Target, the transcription antitermination protein NusB from Rhodospirillales: MTASDAPSSRPTRRSRTIARVAAVQALFQCEQSGDNAETVINQFVRHRRVAAGASFEDGHIPDADLSLFQVLVRGTTLEQDRIDHVLADTLPENWPLPRLDPVLRALLRAAVYELIETDTPDRIIINEYLDVAHGFFSGDAPKMVNGVLDTVSRRNEDNP

Starting nanobody, numbered sequentially along the chain: QWQLVESGGGLVQAGGSLRLSCTASGFTISDYTLGWYRQTAGNEREWVAFIVTKGGTMYADSVEGRFTISRDNAKNTVYLQMNSLKPEDTAVYYCAALGLSPSSPLDGSYWGQGTPVTVSS

Structure prediction before any mutation:
């Protein structure tokens, strides 16, 4: 994006991926701080963590899809009990949800929210959250994310 | 057995800097997400920073731009460089190894004993 380009009227894949990364960070912060979703959303927006307030005077556009970010943080928080039951039913018994890496837990919560509450095709959601997982983790975490989300997706197909 | 030992805390004037260290024994730090937390008397712990296994970092809003988490795998040590310190940064600082994974047999998060930091105005 250059200073001479008109702002996009539609979210890009990059802007949606940034929103998902920011949502994972915000959900992690909600859990660690005990602050409610609205407080954490406002902190992220005010401090330009999602880059929503970037000045168009210098020709930059917002880096993140702010609408998607807000939907993910609010929705995941509102539906957390339901989402956690889905995750607990999917995770192996030796991998209890409360003992996961808390960033990984936040990532799985946001991903499951999208799988069960949105119309985005499941393969798109899974691929996006794999990209997010690879941004945070090496080792086994991205493979576990893929396996968990694939299982949730298949169970949704079986029980629409 | 598995231990995390923090050091480097102390008394410092506002605007000053400190570097905290946390050395692990009994496990390899590069296999875990590592975090720094802080706690003031009568309050729950507050997350400060963490470094994930791939090396990416995240910071609490109150410290971003002032604090830097890093690790030295050869020394099995994680650091918190704290610059531009403010009186509200006064707390006991703890490091932690976070989470459970198939390659990490830890059962939950492990904590150090803490290192006190006092920032005077």
């Amino acid at each position: 994006m250059t200073a001479s380009d008109a702002p996009s009227s539609r979210p890009t894949r990059r802007s949606r991926t940034i929103a998902r990364v920011a949502a994972v960070q915000a959900l992690f912060q909600c859990e660690q701080s005990g602050d409610n979703a609205e407080t954490v959303i406002n902190q992220f927006v005010r401090h330009r963590r999602v880059a929503a307030g970037a000045s168009f005077e210098d020709g930059h556009i917002p880096d993140a899809d702010l609408s998607l970010f807000q939907v993910l943080v609010r929705g995941t928080t509102l539906e957390q009990d339901r989402i956690d039951h889905v995750l607990a039913d999917t995770l192996p018994e030796n991998w209890p949800l409360p003992r996961l890496d808390p960033v990984l837990r936040a990532l799985l919560r946001a991903a499951v929210y999208e799988l069960i509450e949105t119309d985005t095709p499941d393969r798109i959601i899974i691929n996006e959250y794999l990209d997010v997982a690879h941004g945070f983790f090496s080792g086994d975490a991205p493979k576990m994310v893929n396996g968990v989300l694939d299982t949730v997706s298949r169970r949704n197909e079986d029980n629409p | 057995q598995w231990q995390l030992v923090e050091s480097g805390g102390g008394l410092v004037q506002a605007g000053g800097s400190l570097r905290l260290s946390c050395t692990a024994s009994g496990f390899t730090i590069s296999d875990y997400t590592l975090g720094w937390y802080r706690q003031t008397a009568g309050n729950e712990r507050e997350w400060v920073a963490f470094i994930v296994t791939k090396g990416g970092t995240m910071y609490a809003d109150s410290v971003e731009g002032r604090f830097t988490i890093s690790r030295d795998n050869a020394k099995n040590t994680v650091y918190l460089q704290m610059n531009s310190l403010k009186p509200e940064d006064t707390a006991v600082y703890y490091c932690a190894a976070l989470g459970l994974s198939p390659s990490s047999p830890l059962d939950g998060s492990y904590w150090g004993q803490g290192t006190p930091v006092t920032v005077s105005s």

All structures and outcomes were computed predictions, not measurements.

## Variant 1: K54E/G99A/D107E

Binder K54, in CDR2, hydrogen-bonded to the backbone of target H134 and lay against F136, F137 and S138. In CDR3, G99 and D107 only grazed target R99. The predicted effect of K54E/G99A/D107E was unfavorable for binding, and the starting design remained the incumbent. The variant had no reliable pose, and the loss could not be assigned to one mutation.

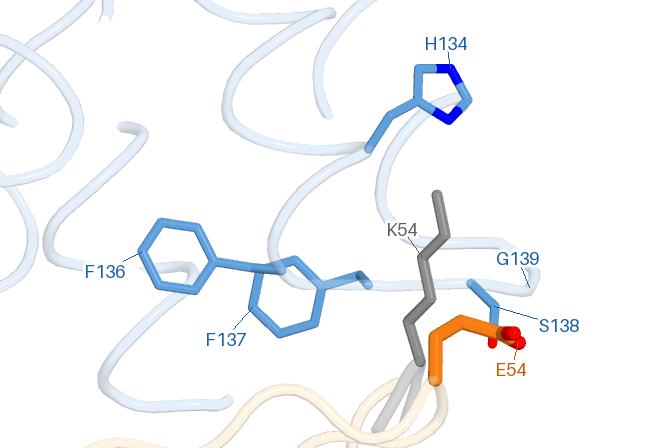
K54E overlaid on the earlier pose, with the old side chain gray, the new one orange, and target H134 and F136–G139 blue. Here and below, any dashes link polar atoms that lie close in one sampled model; the text goes by what most predictions agree on, which may be fewer bonds.

## Variant 2: T53L/K54F/M58L

In CDR2, T53 and K54 hydrogen-bonded to the target backbone at S138 and H134, respectively, while M58 rested on target Q25 and F136. Introducing T53L/K54F/M58L lowered predicted affinity, and the variant was dropped. Its placement was uncertain. Leucine and phenylalanine side chains cannot form hydrogen bonds, which may have contributed.

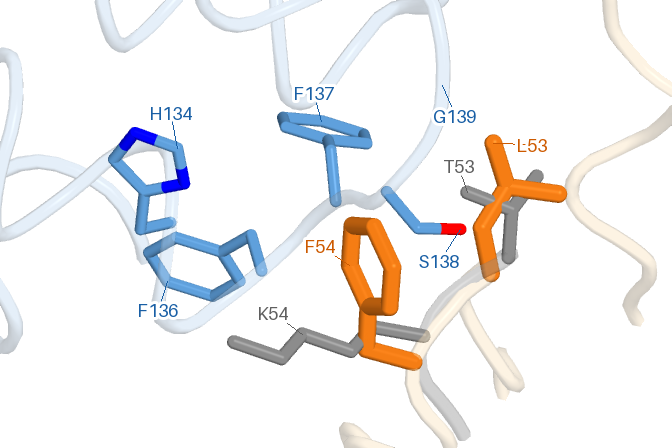
K54F and T53L overlaid on the earlier pose, beside target H134 and F136–G139.

## Variant 3: G99A

G99, in CDR3, made only marginal contact with target R99, L100 and D101. The prediction for G99A was that binding went up, and this variant became the incumbent. Alanine brushed the same residues, so the contacts did not explain the gain. Being less flexible than glycine, it may have steadied the loop.

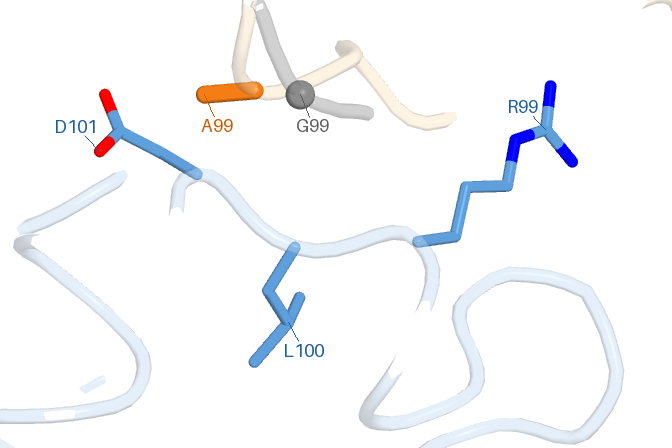
G99A near target R99, L100 and D101.

## Variant 4: V52L

V52, in CDR2, sat against target F136. The V52L variant was expected to bind far more weakly than the incumbent and was rejected. No dependable complex emerged. Leucine is also hydrophobic, so the likely problem in this background was its longer, differently branched shape.

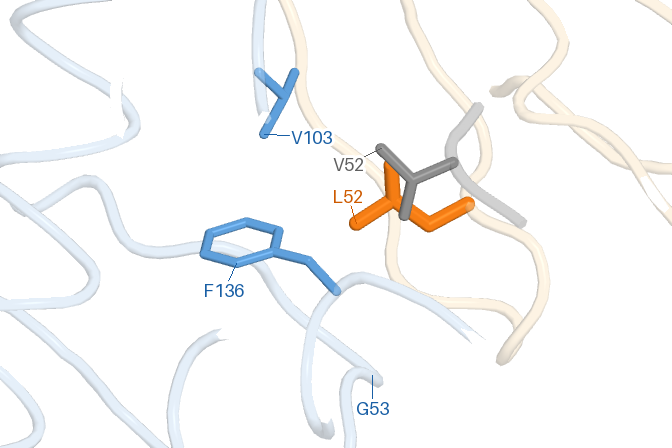
V52L with target G53, V103 and F136.

## Variant 5: K54E

Binder K54 lay along target G135–S138, hydrogen-bonding to the H134 backbone and, through its own backbone, to that of F136. With K54E alone, binding was predicted to be poorer, and the incumbent stood. The variant could not be placed with confidence. Glutamate cannot donate a side-chain hydrogen bond to a backbone carbonyl, a plausible cost when nothing else changed.

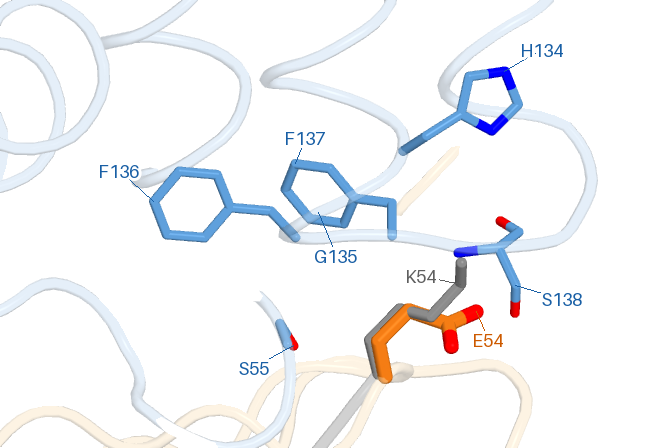
K54E with target S55 and H134–S138.

## Variant 6: T33S/K54E/M58F

T33, in CDR1, hydrogen-bonded to target D101. Binder K54 contacted target H134–S138, and binder M58 touched target Q25, F28 and V103. The computed effect of T33S/K54E/M58F was favorable for binding, and all three mutations were carried forward.

S33 preserved the bond to D101, while E54 lost the H134 bond but kept the backbone pairing with F136. F58 added target F136 to methionine's contacts, and binder F50 and V52 gained target V103 and F137, respectively. Since K54E alone had been unfavorable, one or both companions apparently compensated, perhaps through the fit of the F58 ring among the target's phenylalanines.

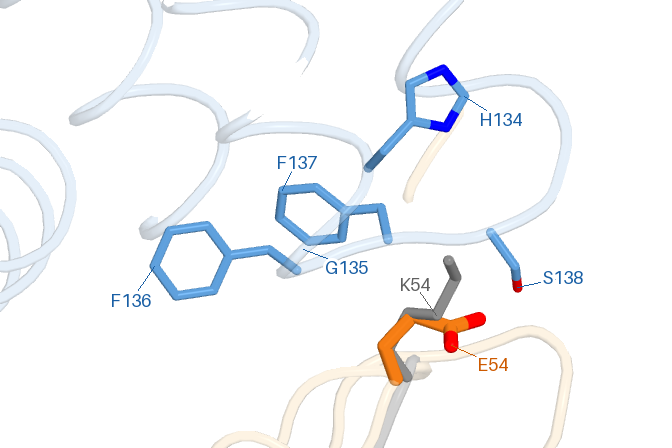
K54E alongside target H134–S138.

## Variant 7: V52A

Binder V52 now nestled against target V103, F136 and F137. Introducing V52A sharply lowered predicted affinity, so valine stayed. The variant lacked a trustworthy pose, but removing two methyl groups probably left this hydrophobic patch underfilled.

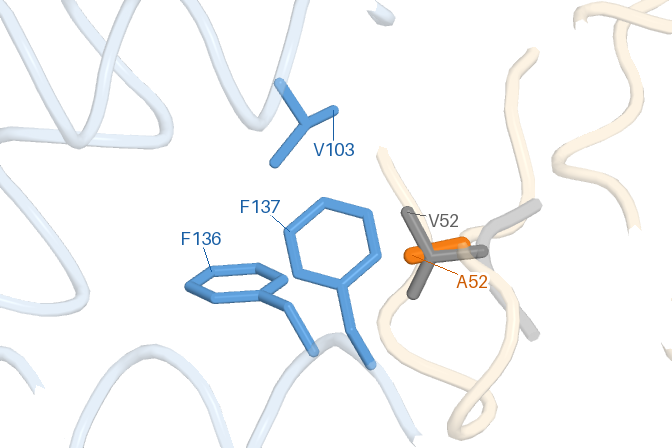
V52A with target V103, F136 and F137.

## Variant 8: F50M/E54F/P102Y

In CDR2, F50 contacted target F28, D101, P102 and V103, and E54 followed target G135–F137. The binder's own P102, in CDR3, leaned on target W95. For F50M/E54F/P102Y, predicted binding was steeply down, and the incumbent was retained. No binding mode was established. Losing the broad F50 ring or the rigid proline could have mattered, as could the added bulk at position 54.

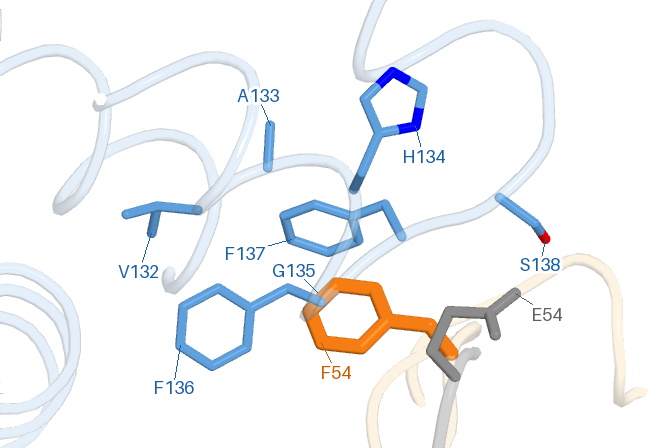
E54F overlaid on the earlier pose, beside target V132–S138.

## Variant 9: G56V/G108W/S109Q

G56 in CDR2 and S109 in CDR3 had no persistent target contact, and binder G108 only skimmed target R99. The G56V/G108W/S109Q variant was expected to bind much more tightly than the incumbent and replaced it.

V56 now packed against target F136 and W108 against target R99, while Q109 remained unengaged. Valine suits an aromatic face, and tryptophan offers a broad surface for arginine to lie on. The two glycine replacements were thus the likeliest contributors, although neither was tested alone.

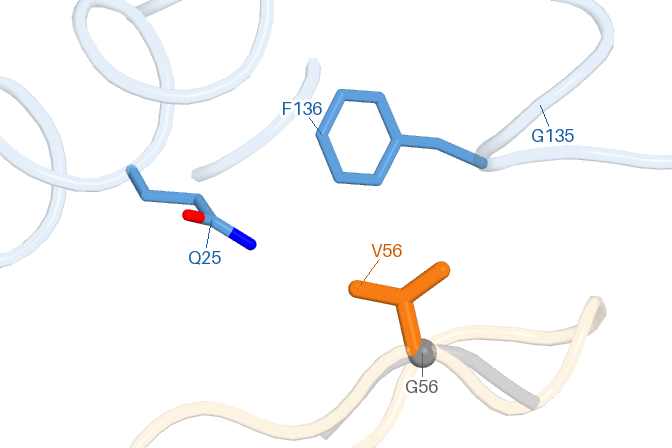
G56V near target Q25, G135 and F136.

## Variant 10: V52L/L100T/P105N

Binder V52 touched target V103, F136 and F137. In CDR3, L100 lay on target D101 and F137, whereas P105 had no stable contact. With V52L/L100T/P105N, binding was predicted to be far poorer, and nothing was kept. The pose was unresolved. V52L was a suspect given its earlier result, though the CDR3 mutations could also have unsettled their loop.

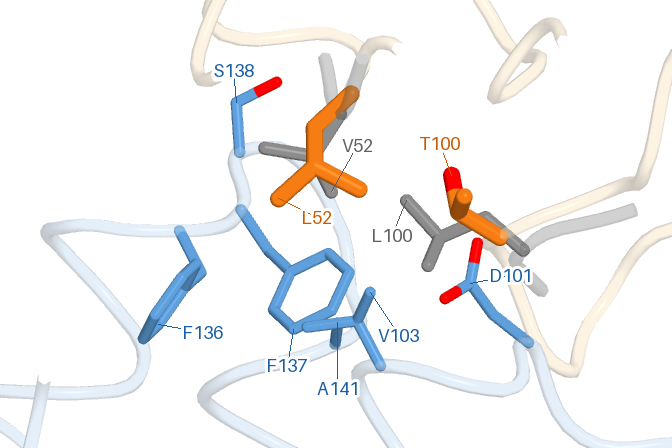
L100T and V52L with target D101, V103, F136–S138 and A141.

## Variant 11: S33T/A99I/S101G

Binder S33 hydrogen-bonded to target D101. In CDR3, A99 now rested on target W95, which binder S101 touched lightly. The predicted effect of S33T/A99I/S101G was strongly unfavorable for binding, leaving the incumbent unchanged. No reliable structure resulted. Because T33 had previously made the same bond, crowding by isoleucine or loosening by glycine seemed the more likely cause.

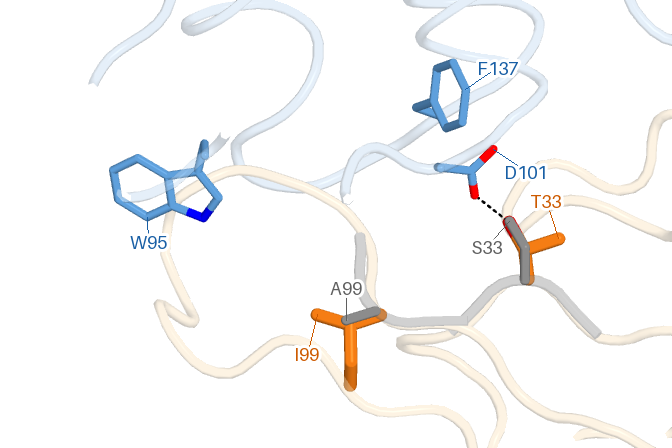
S33T and A99I with target W95, D101 and F137.

## Variant 12: E54G/L98Y/W108Y

Binder E54 ran along target G135–F137, while L98 and W108 in CDR3 met target P102 and R99, respectively. Introducing E54G/L98Y/W108Y left predicted affinity about the same, and the variant was not adopted.

G54 gave up its packing but held the backbone bond to target F136. Y98 still met P102, and Y108 reached target P98 as well as R99. Either the glutamate side chain mattered little or the tyrosines offset its loss.

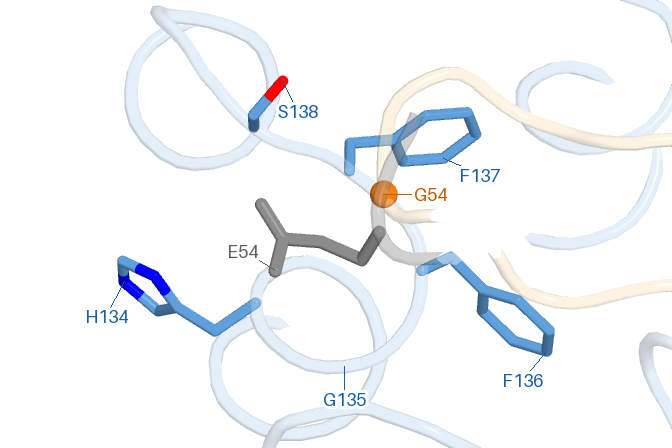
E54G alongside target H134–S138.

## Variant 13: V52W/F58W/Y59H

In CDR2, V52 contacted target V103, F136 and F137, F58 contacted target Q25, F28, V103 and F136, and Y59 grazed target Q29. The prediction for V52W/F58W/Y59H put binding far down, and the variant was discarded.

Both tryptophans reached further, with W52 adding target F28 and a hydrogen bond to D101, and W58 adding target V24 and A51. However, binder F50 lost target V103, T53 lost its bond to the S138 backbone, and framework D61 lost target Q43. The larger rings probably made their contacts by displacing others.

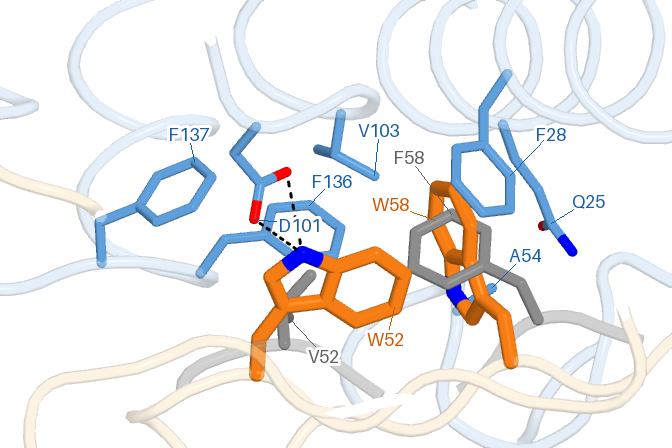
F58W and V52W among target Q25, F28, D101, V103, F136 and F137.

## Variant 14: L100K

Binder L100 packed against target D101 and F137. The L100K variant was expected to bind about as tightly as the incumbent, which was kept. Lysine made only glancing contacts with target D101, L104 and S138–A141. Meanwhile, binder A99 gained a backbone hydrogen bond with target D101, and binder S103 bonded to target D140. These polar gains may have balanced the lost packing.

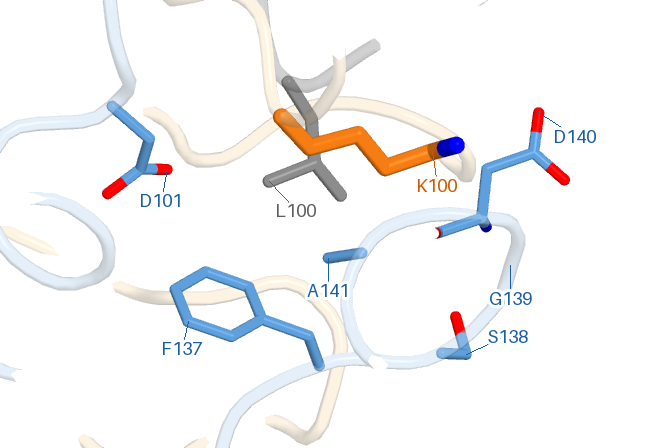
L100K with target D101 and F137–A141.

## Variant 15: L98F/S103P/L106G

Within CDR3, L98 touched target P102, while S103 and L106 made no lasting target contact. With L98F/S103P/L106G, binding was predicted to be better, and the variant became the incumbent.

F98 covered target D101 as well as P102, and binder W108 gained target P96 and L100. P103 and G106 stayed out of contact. The gain could have come from an aromatic ring against proline, from a reshaped loop, or from both.

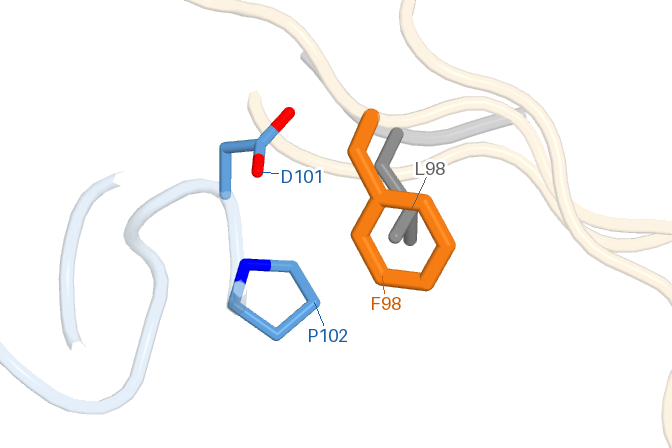
L98F beside target D101 and P102.

## Variant 16: V56I/F98M/Q109Y

Binder V56 rested on target F136 and binder F98 on target D101 and P102, while Q109 brushed target P98 and R99. The computed effect of V56I/F98M/Q109Y was strongly unfavorable for binding, and the incumbent remained.

I56 kept F136, and M98 held only P102. Y109 gained packing against R99 and a hydrogen bond to the target P98 backbone. These contacts did not readily explain so large a loss, though removal of the F98 ring may have contributed.

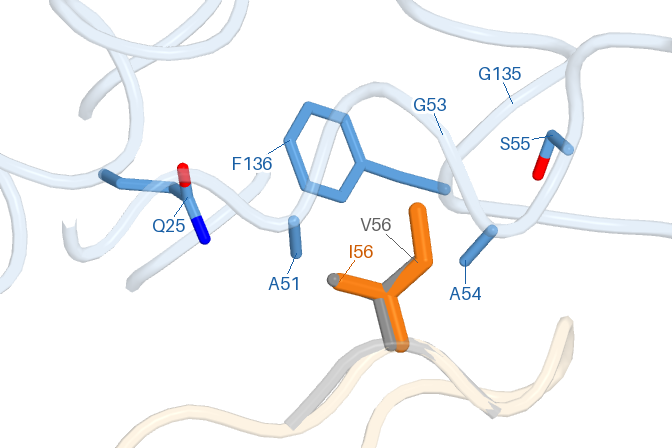
V56I with target Q25, A51, G53–S55, G135 and F136.

## Variant 17: V52L/V56A/L100T

Binder V52 contacted target V103, F136 and F137, V56 shared F136, and binder L100 met target D101 and F137. Introducing V52L/V56A/L100T kept predicted affinity roughly level, so the incumbent stayed.

L52 retained V103 and F136, A56 lost F136, and T100 preserved leucine's partners. Binder F50 and P102 gained target D101 and N94, respectively, while T53 lost a hydrogen bond to target S138. Leucine at 52 was therefore tolerated here, unlike in variants 4 and 10. The altered CDR3 or A56 may have accommodated it, but the contacts did not show how.

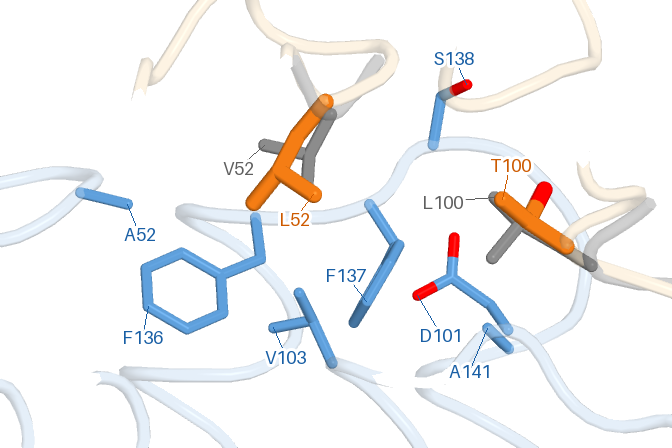
L100T and V52L with target A52, D101, V103, F136–S138 and A141.

## Variant 18: T53V/E54I/Q109D

Binder T53 hydrogen-bonded to target S138 and to the F136 and S138 backbones. E54 lay along target G135–S138, pairing with the F136 backbone, and Q109 skimmed target P98 and R99. For T53V/E54I/Q109D, predicted binding was down, and the variant was rejected.

V53 and I54 made none of those hydrogen bonds, and binder W108 lost target L100. D109 formed a salt bridge with R99, which apparently did not compensate. Valine resembles threonine in shape, so the missing hydroxyl was a plausible, though unisolated, cause.

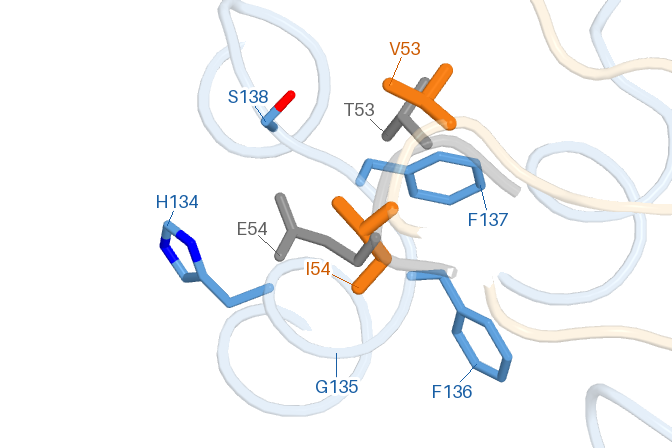
E54I and T53V alongside target H134–S138.

## Final design

The best design was variant 15, which was predicted to bind far better than the start and had a confidently modelled interface. It carried T33S/K54E/G56V/M58F/L98F/G99A/S103P/L106G/G108W/S109Q.

Final sequence: QWQLVESGGGLVQAGGSLRLSCTASGFTISDYSLGWYRQTAGNEREWVAFIVTEGVTFYADSVEGRFTISRDNAKNTVYLQMNSLKPEDTAVYYCAAFALSPPSPGDWQYWGQGTPVTVSS

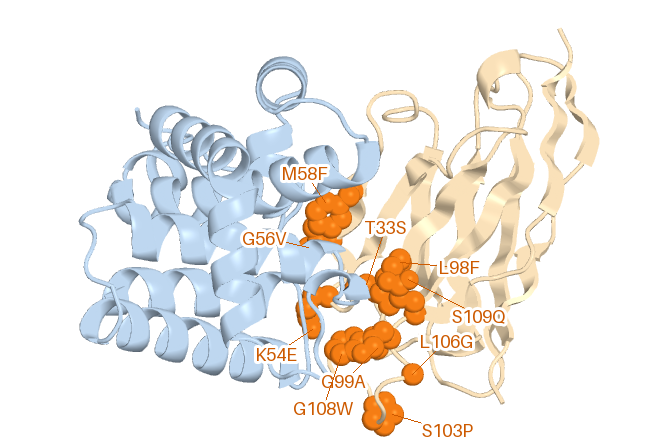
The final complex, with the target pale blue, the binder pale orange and side chains that differ from the start as orange spheres.

## What the predictions favored

The predictions favored closely fitted hydrophobic side chains over target F28, V103, F136 and F137, supplied by phenylalanine at binder positions 50 and 58 and valine at 52 and 56. Beside this patch, small hydroxyl residues at 33 and 53 bonded to target D101 and S138, and the backbone at 54 paired with target F136. In CDR3, they favored alanine at 99 and aromatic rings at 98 and 108, facing target P102 and R99. Framework Y37 and W47 met target Q32, and D61 and E64 formed salt bridges with target R49, although these four were never varied.

The predictions argued against shrinking position 52 and, in most backgrounds, against enlarging it. They also disfavored combinations that removed the hydroxyl at 53, replaced the ring at 50 or 98 with methionine, or put isoleucine at 99. Added contacts were not sufficient in themselves, since variants with larger rings or a new salt bridge still lost predicted affinity when established hydrogen bonds and packing gave way.